Designing a minibinder against a bacterial HIT domain-containing protein

The target was a bacterial HIT domain-containing protein, and the starting design was a minibinder of 89 residues. All structures and binding outcomes here were predicted by computation, and none was measured experimentally.

Target sequence: MRTITLSNGETVEVDCLSCALTSGKVEPEGGVIAETEHFHAHQDVAYPIRGLVIVASKRHIKGLDELTEEEQPDYITFIAKIRKAQREVLGIESVYYFYNEDTTHHFHLWMVPRYDWMYQFGRSVESVRPVLLHARKNEKDHTNVLESIRMLTEVLNE

Starting design: QTPEEYAYDWAVALREKLESVAAEFLAENPEVDPADVEELVNDFLDEFYDFLEEALANYDSYPSVEAFVQDLRDDYNSLISTFQRMLFY

Structure prediction before any mutation:
């Protein structure tokens, strides 16, 4: 059990934040973008980057290799659908994909858009940390991020 | 309480909270070099110090003391939220 501070200042006690999000115990700002039987997608507005999507498994598993034969095709189809929506609805030309198994023990995938302003921090995955801090500092009005969530949600749930 | 006294109190509170979260992380992750986590703490404190400097410089632009204190609280909570996400995500 860990006490987590949400971006709005509220605190929650959770064993796993990803489990709490995928089960609906904790609601992300802007709501759930899309979900399948096995996966959940949302934007974490602590990182207010237009079009950023986090995809998490609903099961509490650590690694990609723990996906079942039913989950594997669902995963690939789901992230491809989301990536297509990022490109077609939001005009996102490039995305970084990553997951750090050594931080949490709940499988998820970051799909982080790459905008021109981000390249002042470099082109490697190491640039993502300063990009997130810059966005937090400079994008305190979440209106644009919330609009992108709504646009993705509409397309992905039609 | 003066704007500078508020800023000092919130800065002390942030340092204490970030150090507490860092200690929790290091206890759970003994292979992590404490110096790397300390560097992250200092980066987040520097972000808050920059925010406080700007907020103090623009104090007269706030409609009330309550609005000023709320801005400090919002940035404090945002930093803690982001710090926890960077450590545990």
């Amino acid at each position: 059990m860990r006490t987590i501070t949400l971006s709005n200042g509220e605190t929650v006690e959770v064993d796993c934040l990803s489990c709490a999000l995928t089960s609906g115990k904790v609601e992300p700002e802007g709501g759930v973008i899309a979900e399948t039987e096995h996966f959940h997608a949302h934007q974490d507005v602590a990182y207010p980057i237009r079009g950023l999507v986090i995809v998490a498994s609903k099961r509490h598993i650590k690694g990609l290799d723990e996906l079942t034969e039913e989950e594997q095709p669902d995963y690939i189809t789901f992230i491809a659908k989301i990536r297509k929506a990022q490109r077609e609805v939001l005009g996102i030309e490039s995305v970084y994909y990553f997951y750090n198994e050594d931080t949490t023990h709940h499988f998820h995938l970051w799909m982080v858009p790459r905008y021109d302003w981000m390249y002042q921090f470099g082109r490697s995955v190491e640039s993502v940390r300063p990009v997130l801090l810059h966005a937090r500092k400079n994008e305190k009005d979440h209106t644009n991020v919330l609009e992108s969530i709504r646009m993705l949600t509409e397309v992905l749930n039609e | 309480q003066t704007p500078e006294e508020y800023a000092y109190d919130w800065a002390v509170a942030l340092r204490e909270k970030l150090e507490s979260v860092a200690a929790e992380f290091l206890a759970e992750n003994p292979e992590v070099d404490p110096a790397d986590v300390e560097e992250l703490v200092n980066d987040f404190l520097d972000e808050f110090y920059d925010f406080l400097e700007e907020a103090l410089a623009n104090y007269d632009s706030y409609p009330s003391v309550e609005a000023f204190v709320q801005d400090l609280r919002d940035d404090y909570n945002s930093l803690i939220s982001t710090f926890q996400r960077m450590l545990f995500y």

The binder's third helix made most of the contacts. Its Ser81 and Gln84 hydrogen-bonded to the backbone in and just past the target's N-terminal strand, Arg85 paired with target Asp44, and the terminal Tyr89 rested against target Leu17 and Thr104. On the flanks, binder Glu24 and Glu28 formed salt bridges with target Arg2, while the second helix lay against target Arg129 and Leu133. Each mutant was made from the current lead, initially this design, and compared with it.

1. Ile80Ser was predicted to destabilize the complex. The binder's Ile80 had lain against Thr5 on the target's strand, and the mutant could not be placed reliably. A small polar serine probably could not replace that nonpolar cover.

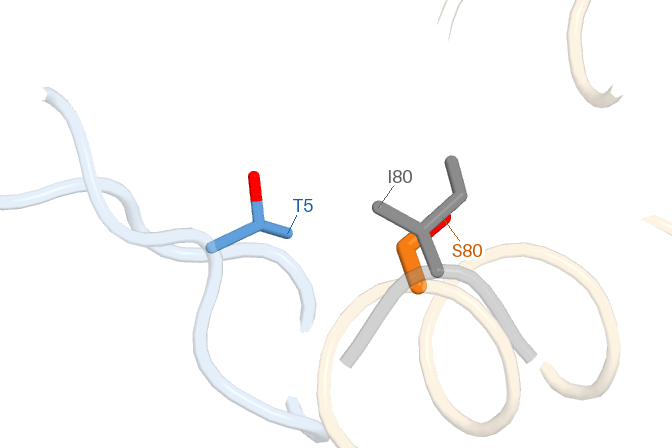
Ile80Ser beside target Thr5, with the old side chain in gray, the new one in orange and the target's residues in blue. In every panel, a dashed line is a polar contact in that particular model; the discussion ignores those that don't recur across predictions.

2. Leu40His/Gln84Tyr ranked far lower and gave no trustworthy binding geometry. Leu40 had touched target Arg129, and Gln84 had hydrogen-bonded to the backbone of target Thr3 and Thr5. Tyrosine lacks the amide that suits a strand edge, a plausible cause, although either mutation could have been responsible.

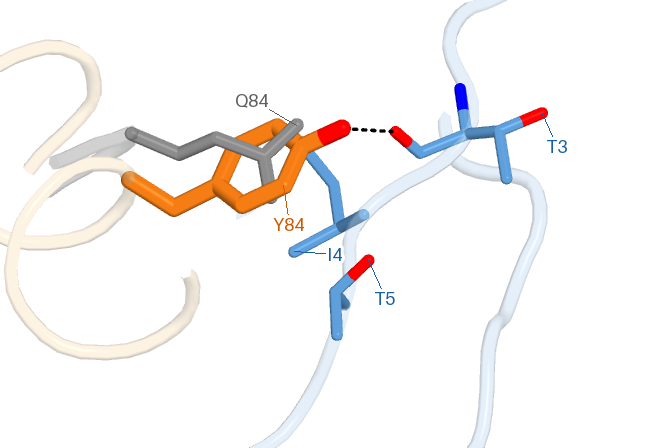
Gln84Tyr with target Thr3, Ile4 and Thr5.

3. Tyr89Gln came out ahead in the prediction and became the current lead. The ring's contacts with target Leu17 and Thr104 gave way to hydrogen bonds with target His42 and Tyr47, suggesting that a flexible amide reached these polar partners more easily. Elsewhere, binder Phe25 gained contact with target Thr103.

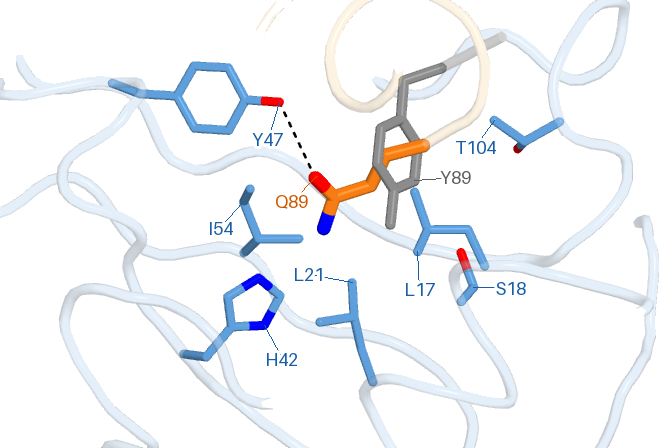
Tyr89Gln among target Leu17, His42, Tyr47 and Thr104.

4. Leu40Asp/Arg85Phe was a better predicted binder, and both mutations were carried forward. Asp40 turned a nonpolar contact with target Arg129 into a salt bridge. Phe85 gave up arginine's bridge to target Asp44 and settled against the hydrophobic side chains of target Ile4, Leu6, Leu17 and Leu21. Both changes made chemical sense, but their contributions could not be separated.

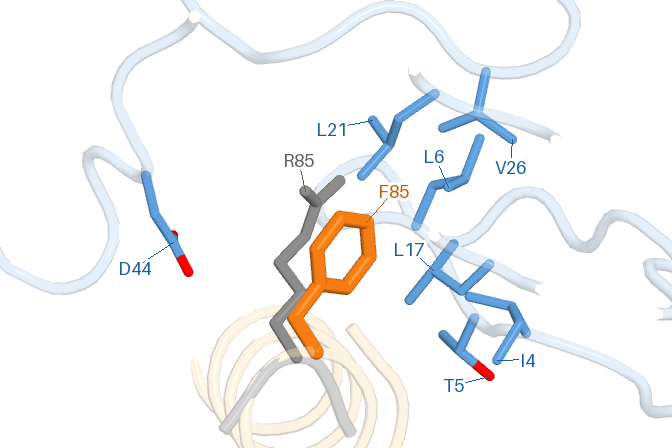
Arg85Phe with target Ile4, Leu6, Leu17, Leu21 and Asp44.

5. Asn77Tyr ranked about level with the current lead and was not kept. Asparagine had touched target Gly9, and the ring also reached Thr5 and Ser7. Losses elsewhere, including the hydrogen bond from binder Asn29 to target His105, may have offset the added contact.

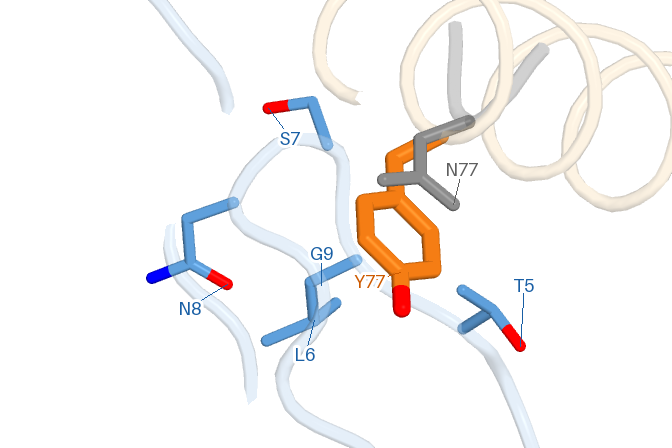
Asn77Tyr near target Thr5, Ser7 and Gly9.

6. Phe85Tyr was disfavored by the calculation. The ring stayed against target Leu17 and Leu21 but lost Ile4 and Leu6. The added hydroxyl was probably a poor match for these nonpolar surroundings.

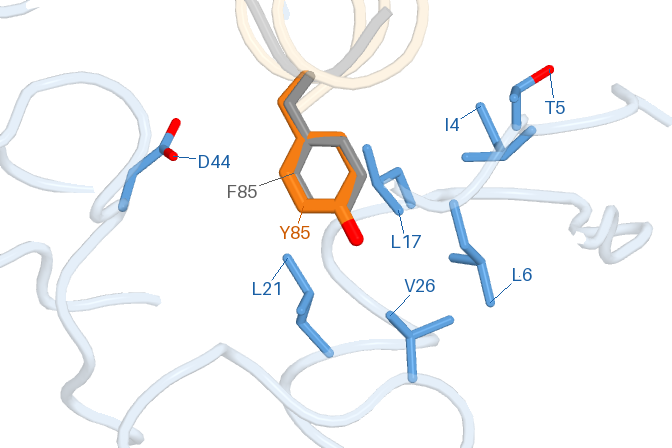
Phe85Tyr with target Ile4, Leu6, Leu17 and Leu21.

7. Asn29Tyr/Asp50Trp came out behind in the prediction. Tyr29 only grazed the target loop where asparagine had hydrogen-bonded to His105. Trp50 found no stable partner, whereas aspartate had paired with target Lys137. Together the mutations traded specific polar interactions for bulk that was apparently little used.

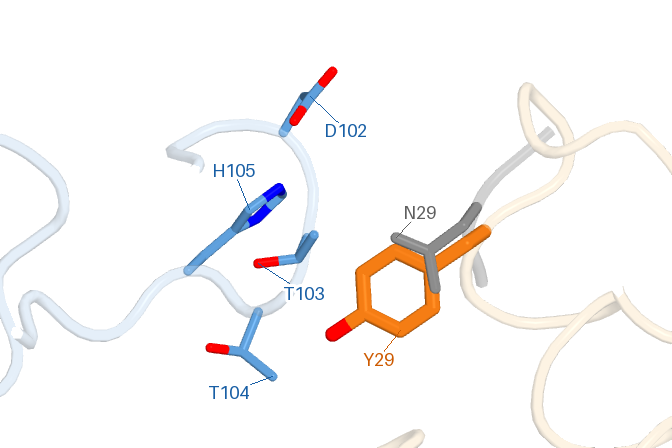
Asn29Tyr beside target Thr103, Thr104 and His105.

8. Ser81Ala/Gln89Tyr was a much poorer predicted binder. Ala81 still touched target Leu6 and Ser7 but had no hydroxyl to bond to the backbone of Thr5 and Ser7. Tyr89 spread over target Leu17, Ser18, Leu21 and Ile54 and kept a hydrogen bond to His42, but lost those that Gln89 had been making to Asp44 and Thr104. The result agreed with the earlier preference for glutamine, though the missing hydroxyl may also have mattered.

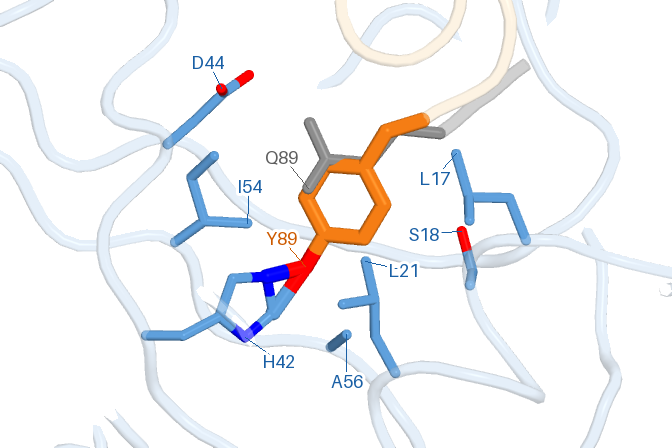
Gln89Tyr among target Leu17, Ser18, Leu21, His42, Asp44 and Ile54.

9. Phe88Trp was predicted to destabilize the complex. Tryptophan touched target Arg2 and Leu17 just as phenylalanine had, so local contacts did not explain the result. The larger ring may have shifted the binder, since its contacts with target Thr103 and His105 were lost elsewhere.

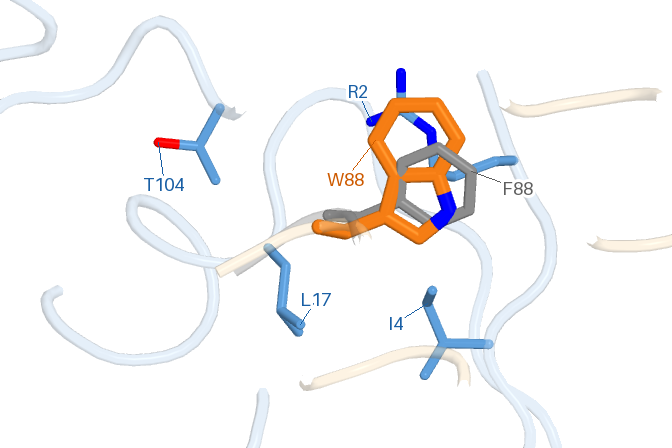
Phe88Trp with target Arg2 and Leu17.

10. Glu28Gly/Glu31Ser left the ranking essentially unchanged and was set aside. Glycine removed a salt bridge to target Arg2, while residue 31 merely brushed target Asp102 in either form. The bridge seemed dispensable, perhaps because binder Glu24 still paired with the same arginine.

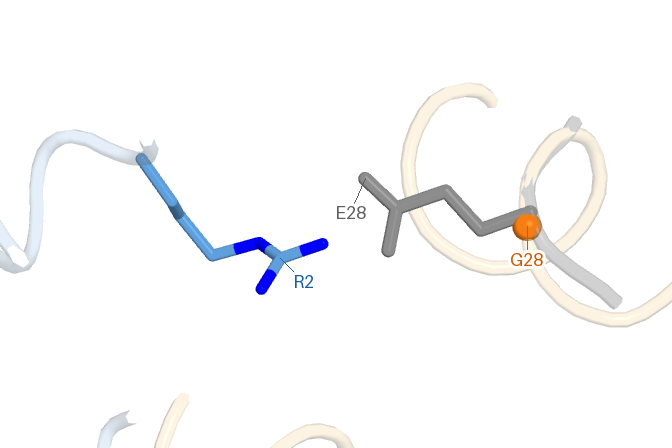
Glu28Gly beside target Arg2.

11. Met86Phe/Phe88Tyr was strongly disfavored by the calculation. Phe86 reached target Tyr47, Leu132 and Leu133, where methionine had only skimmed Tyr47. Tyr88 hydrogen-bonded to target Arg2 but left Leu17, and binder Glu24 lost its bridge to Arg2. A poorer fit at 88 was plausible, but the extra bulk at 86 could have shared the blame.

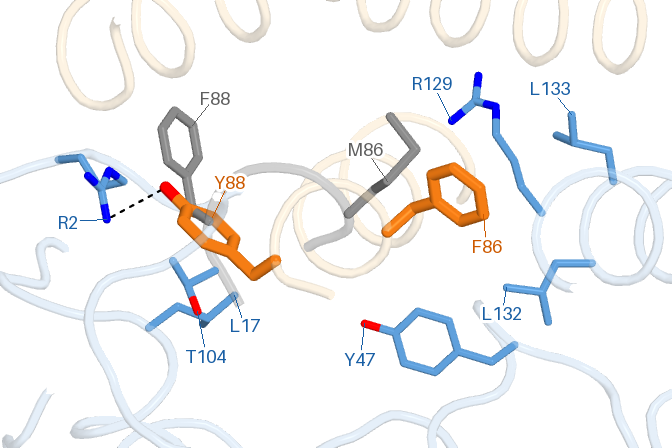
Met86Phe/Phe88Tyr with target Arg2, Leu17, Tyr47, Leu132 and Leu133.

12. Asp43Leu/Glu47Asp came out about even in the prediction, so the current lead stayed. Leu43 exchanged a salt bridge with target Arg129 for nonpolar contact with Leu133. The shorter Asp47 kept the bridge to target Arg136, lost the one to Lys140 and touched Lys137. This flank appeared to tolerate alternative pairings.

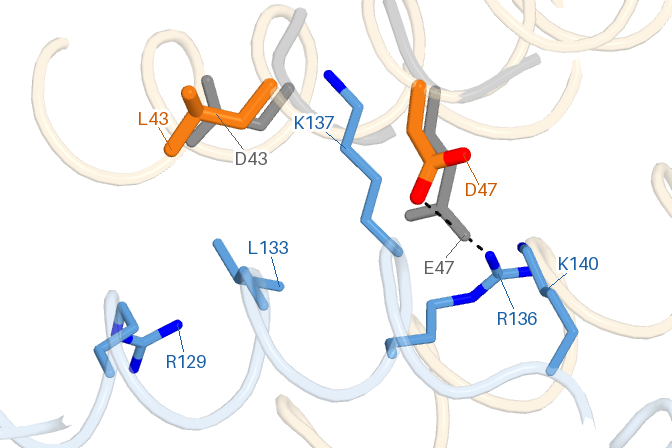
Asp43Leu/Glu47Asp with target Arg129, Leu133, Arg136, Lys137 and Lys140.

13. Asp43Gln/Phe88Asp ranked far lower. Gln43, like leucine before it, left target Arg129 for Leu133. Asp88 lost contact with target Leu17, touched Thr104 and formed a salt bridge with Arg2, while binder Glu24 and Glu28 lost theirs. Since the bridge from 43 had been expendable in the previous mutant, removing the ring at 88 was the likelier cause.

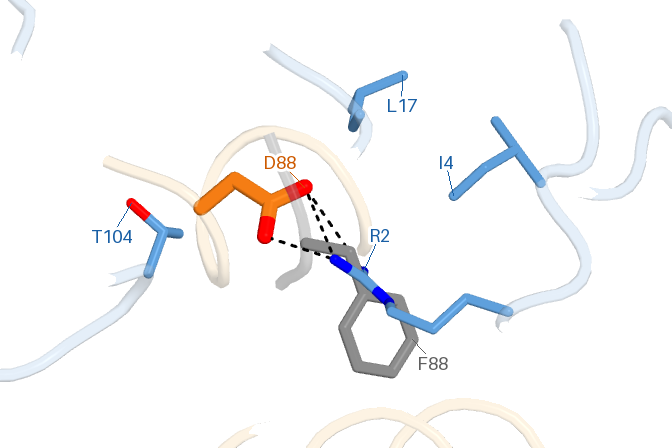
Phe88Asp with target Arg2, Leu17 and Thr104.

14. Phe88Met was predicted to destabilize the complex severely. Phenylalanine had contacted target Arg2 and Leu17, whereas the mutant had no dependable placement. With the other substitutions at 88, this suggested that the site needed the size and flat shape of a phenyl ring as well as hydrophobicity.

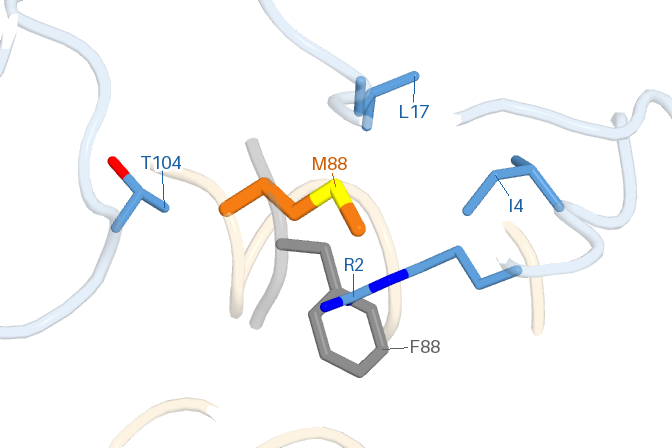
Phe88Met with target Arg2, Ile4 and Leu17.

15. Ser78Lys/Thr82Ala was favored by the calculation and became the current lead. Residue 78 had only marginal contact with target Ser7 before and after. Ala82 drew back from target Ala46 and Arg136, which threonine had rested against, and binder Phe85 lost Ile4 and Leu6. The contacts did not explain the gain, though both new residues generally favor helices more than those they replaced.

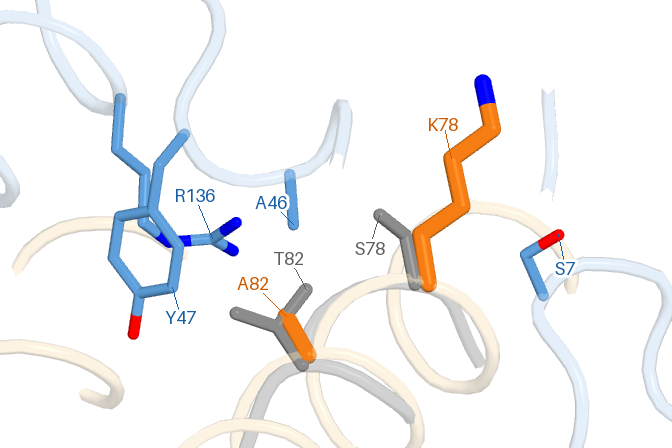
Ser78Lys/Thr82Ala with target Ser7, Ala46, Tyr47 and Arg136.

16. Phe44Tyr/Phe85Leu fell far behind in the prediction. Tyr44 kept phenylalanine's contact with target Arg136 and added a hydrogen bond to Tyr47. Leu85 held target Leu17 but lost Leu21, and binder Gln89 lost its hydrogen bond to target Asp44. Leucine may have underfilled the hydrophobic patch, although neither mutation was tested alone.

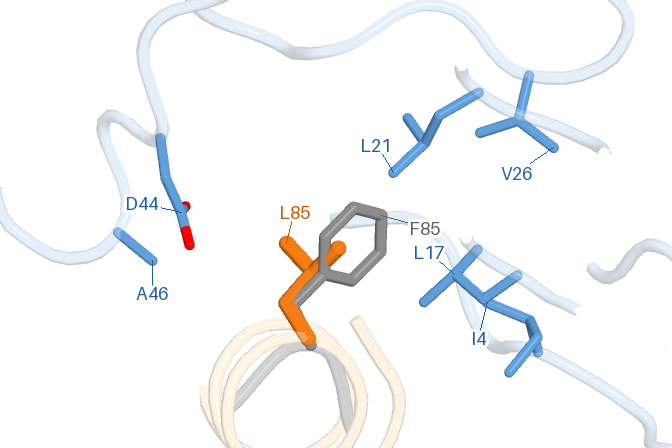
Phe85Leu with target Leu17, Leu21 and Asp44.

The best design overall was mutant 15, which carried Leu40Asp/Ser78Lys/Thr82Ala/Arg85Phe/Tyr89Gln. It ranked far higher than the starting design, and its interface was predicted with confidence.

Final design: QTPEEYAYDWAVALREKLESVAAEFLAENPEVDPADVEEDVNDFLDEFYDFLEEALANYDSYPSVEAFVQDLRDDYNKLISAFQFMLFQ

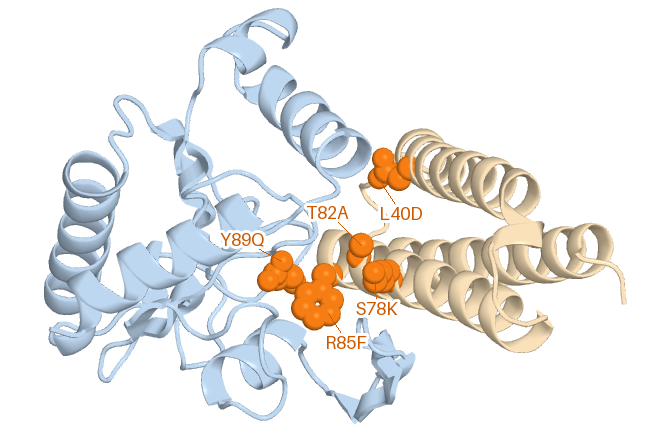
The whole final complex, with the target in pale blue, the binder in pale orange and the side chains that differ from the start as orange spheres.

Against this target, the predictions favored an interface carried by the end of the binder's third helix. They preferred phenylalanine at 85, against target Leu17 and Leu21, and at 88, against target Arg2 and Leu17, followed by glutamine at 89 to hydrogen-bond with target His42 and Asp44. Along the target's strand they favored the nonpolar Ile80, and probably also the backbone-bonding Ser81 and Gln84, which were changed only in double mutants. Asp40, facing target Arg129, and the Lys78/Ala82 pair belonged to favored mutants but were never isolated.

Binder positions 28, 31, 43, 47 and 77 tolerated some change without predicted gain. The predictions argued against larger, more polar or non-aromatic replacements for Phe85 and Phe88, against serine at 80, and against exchanging hydrogen-bonding side chains such as Asn29, Gln84 and Gln89 for bulky rings.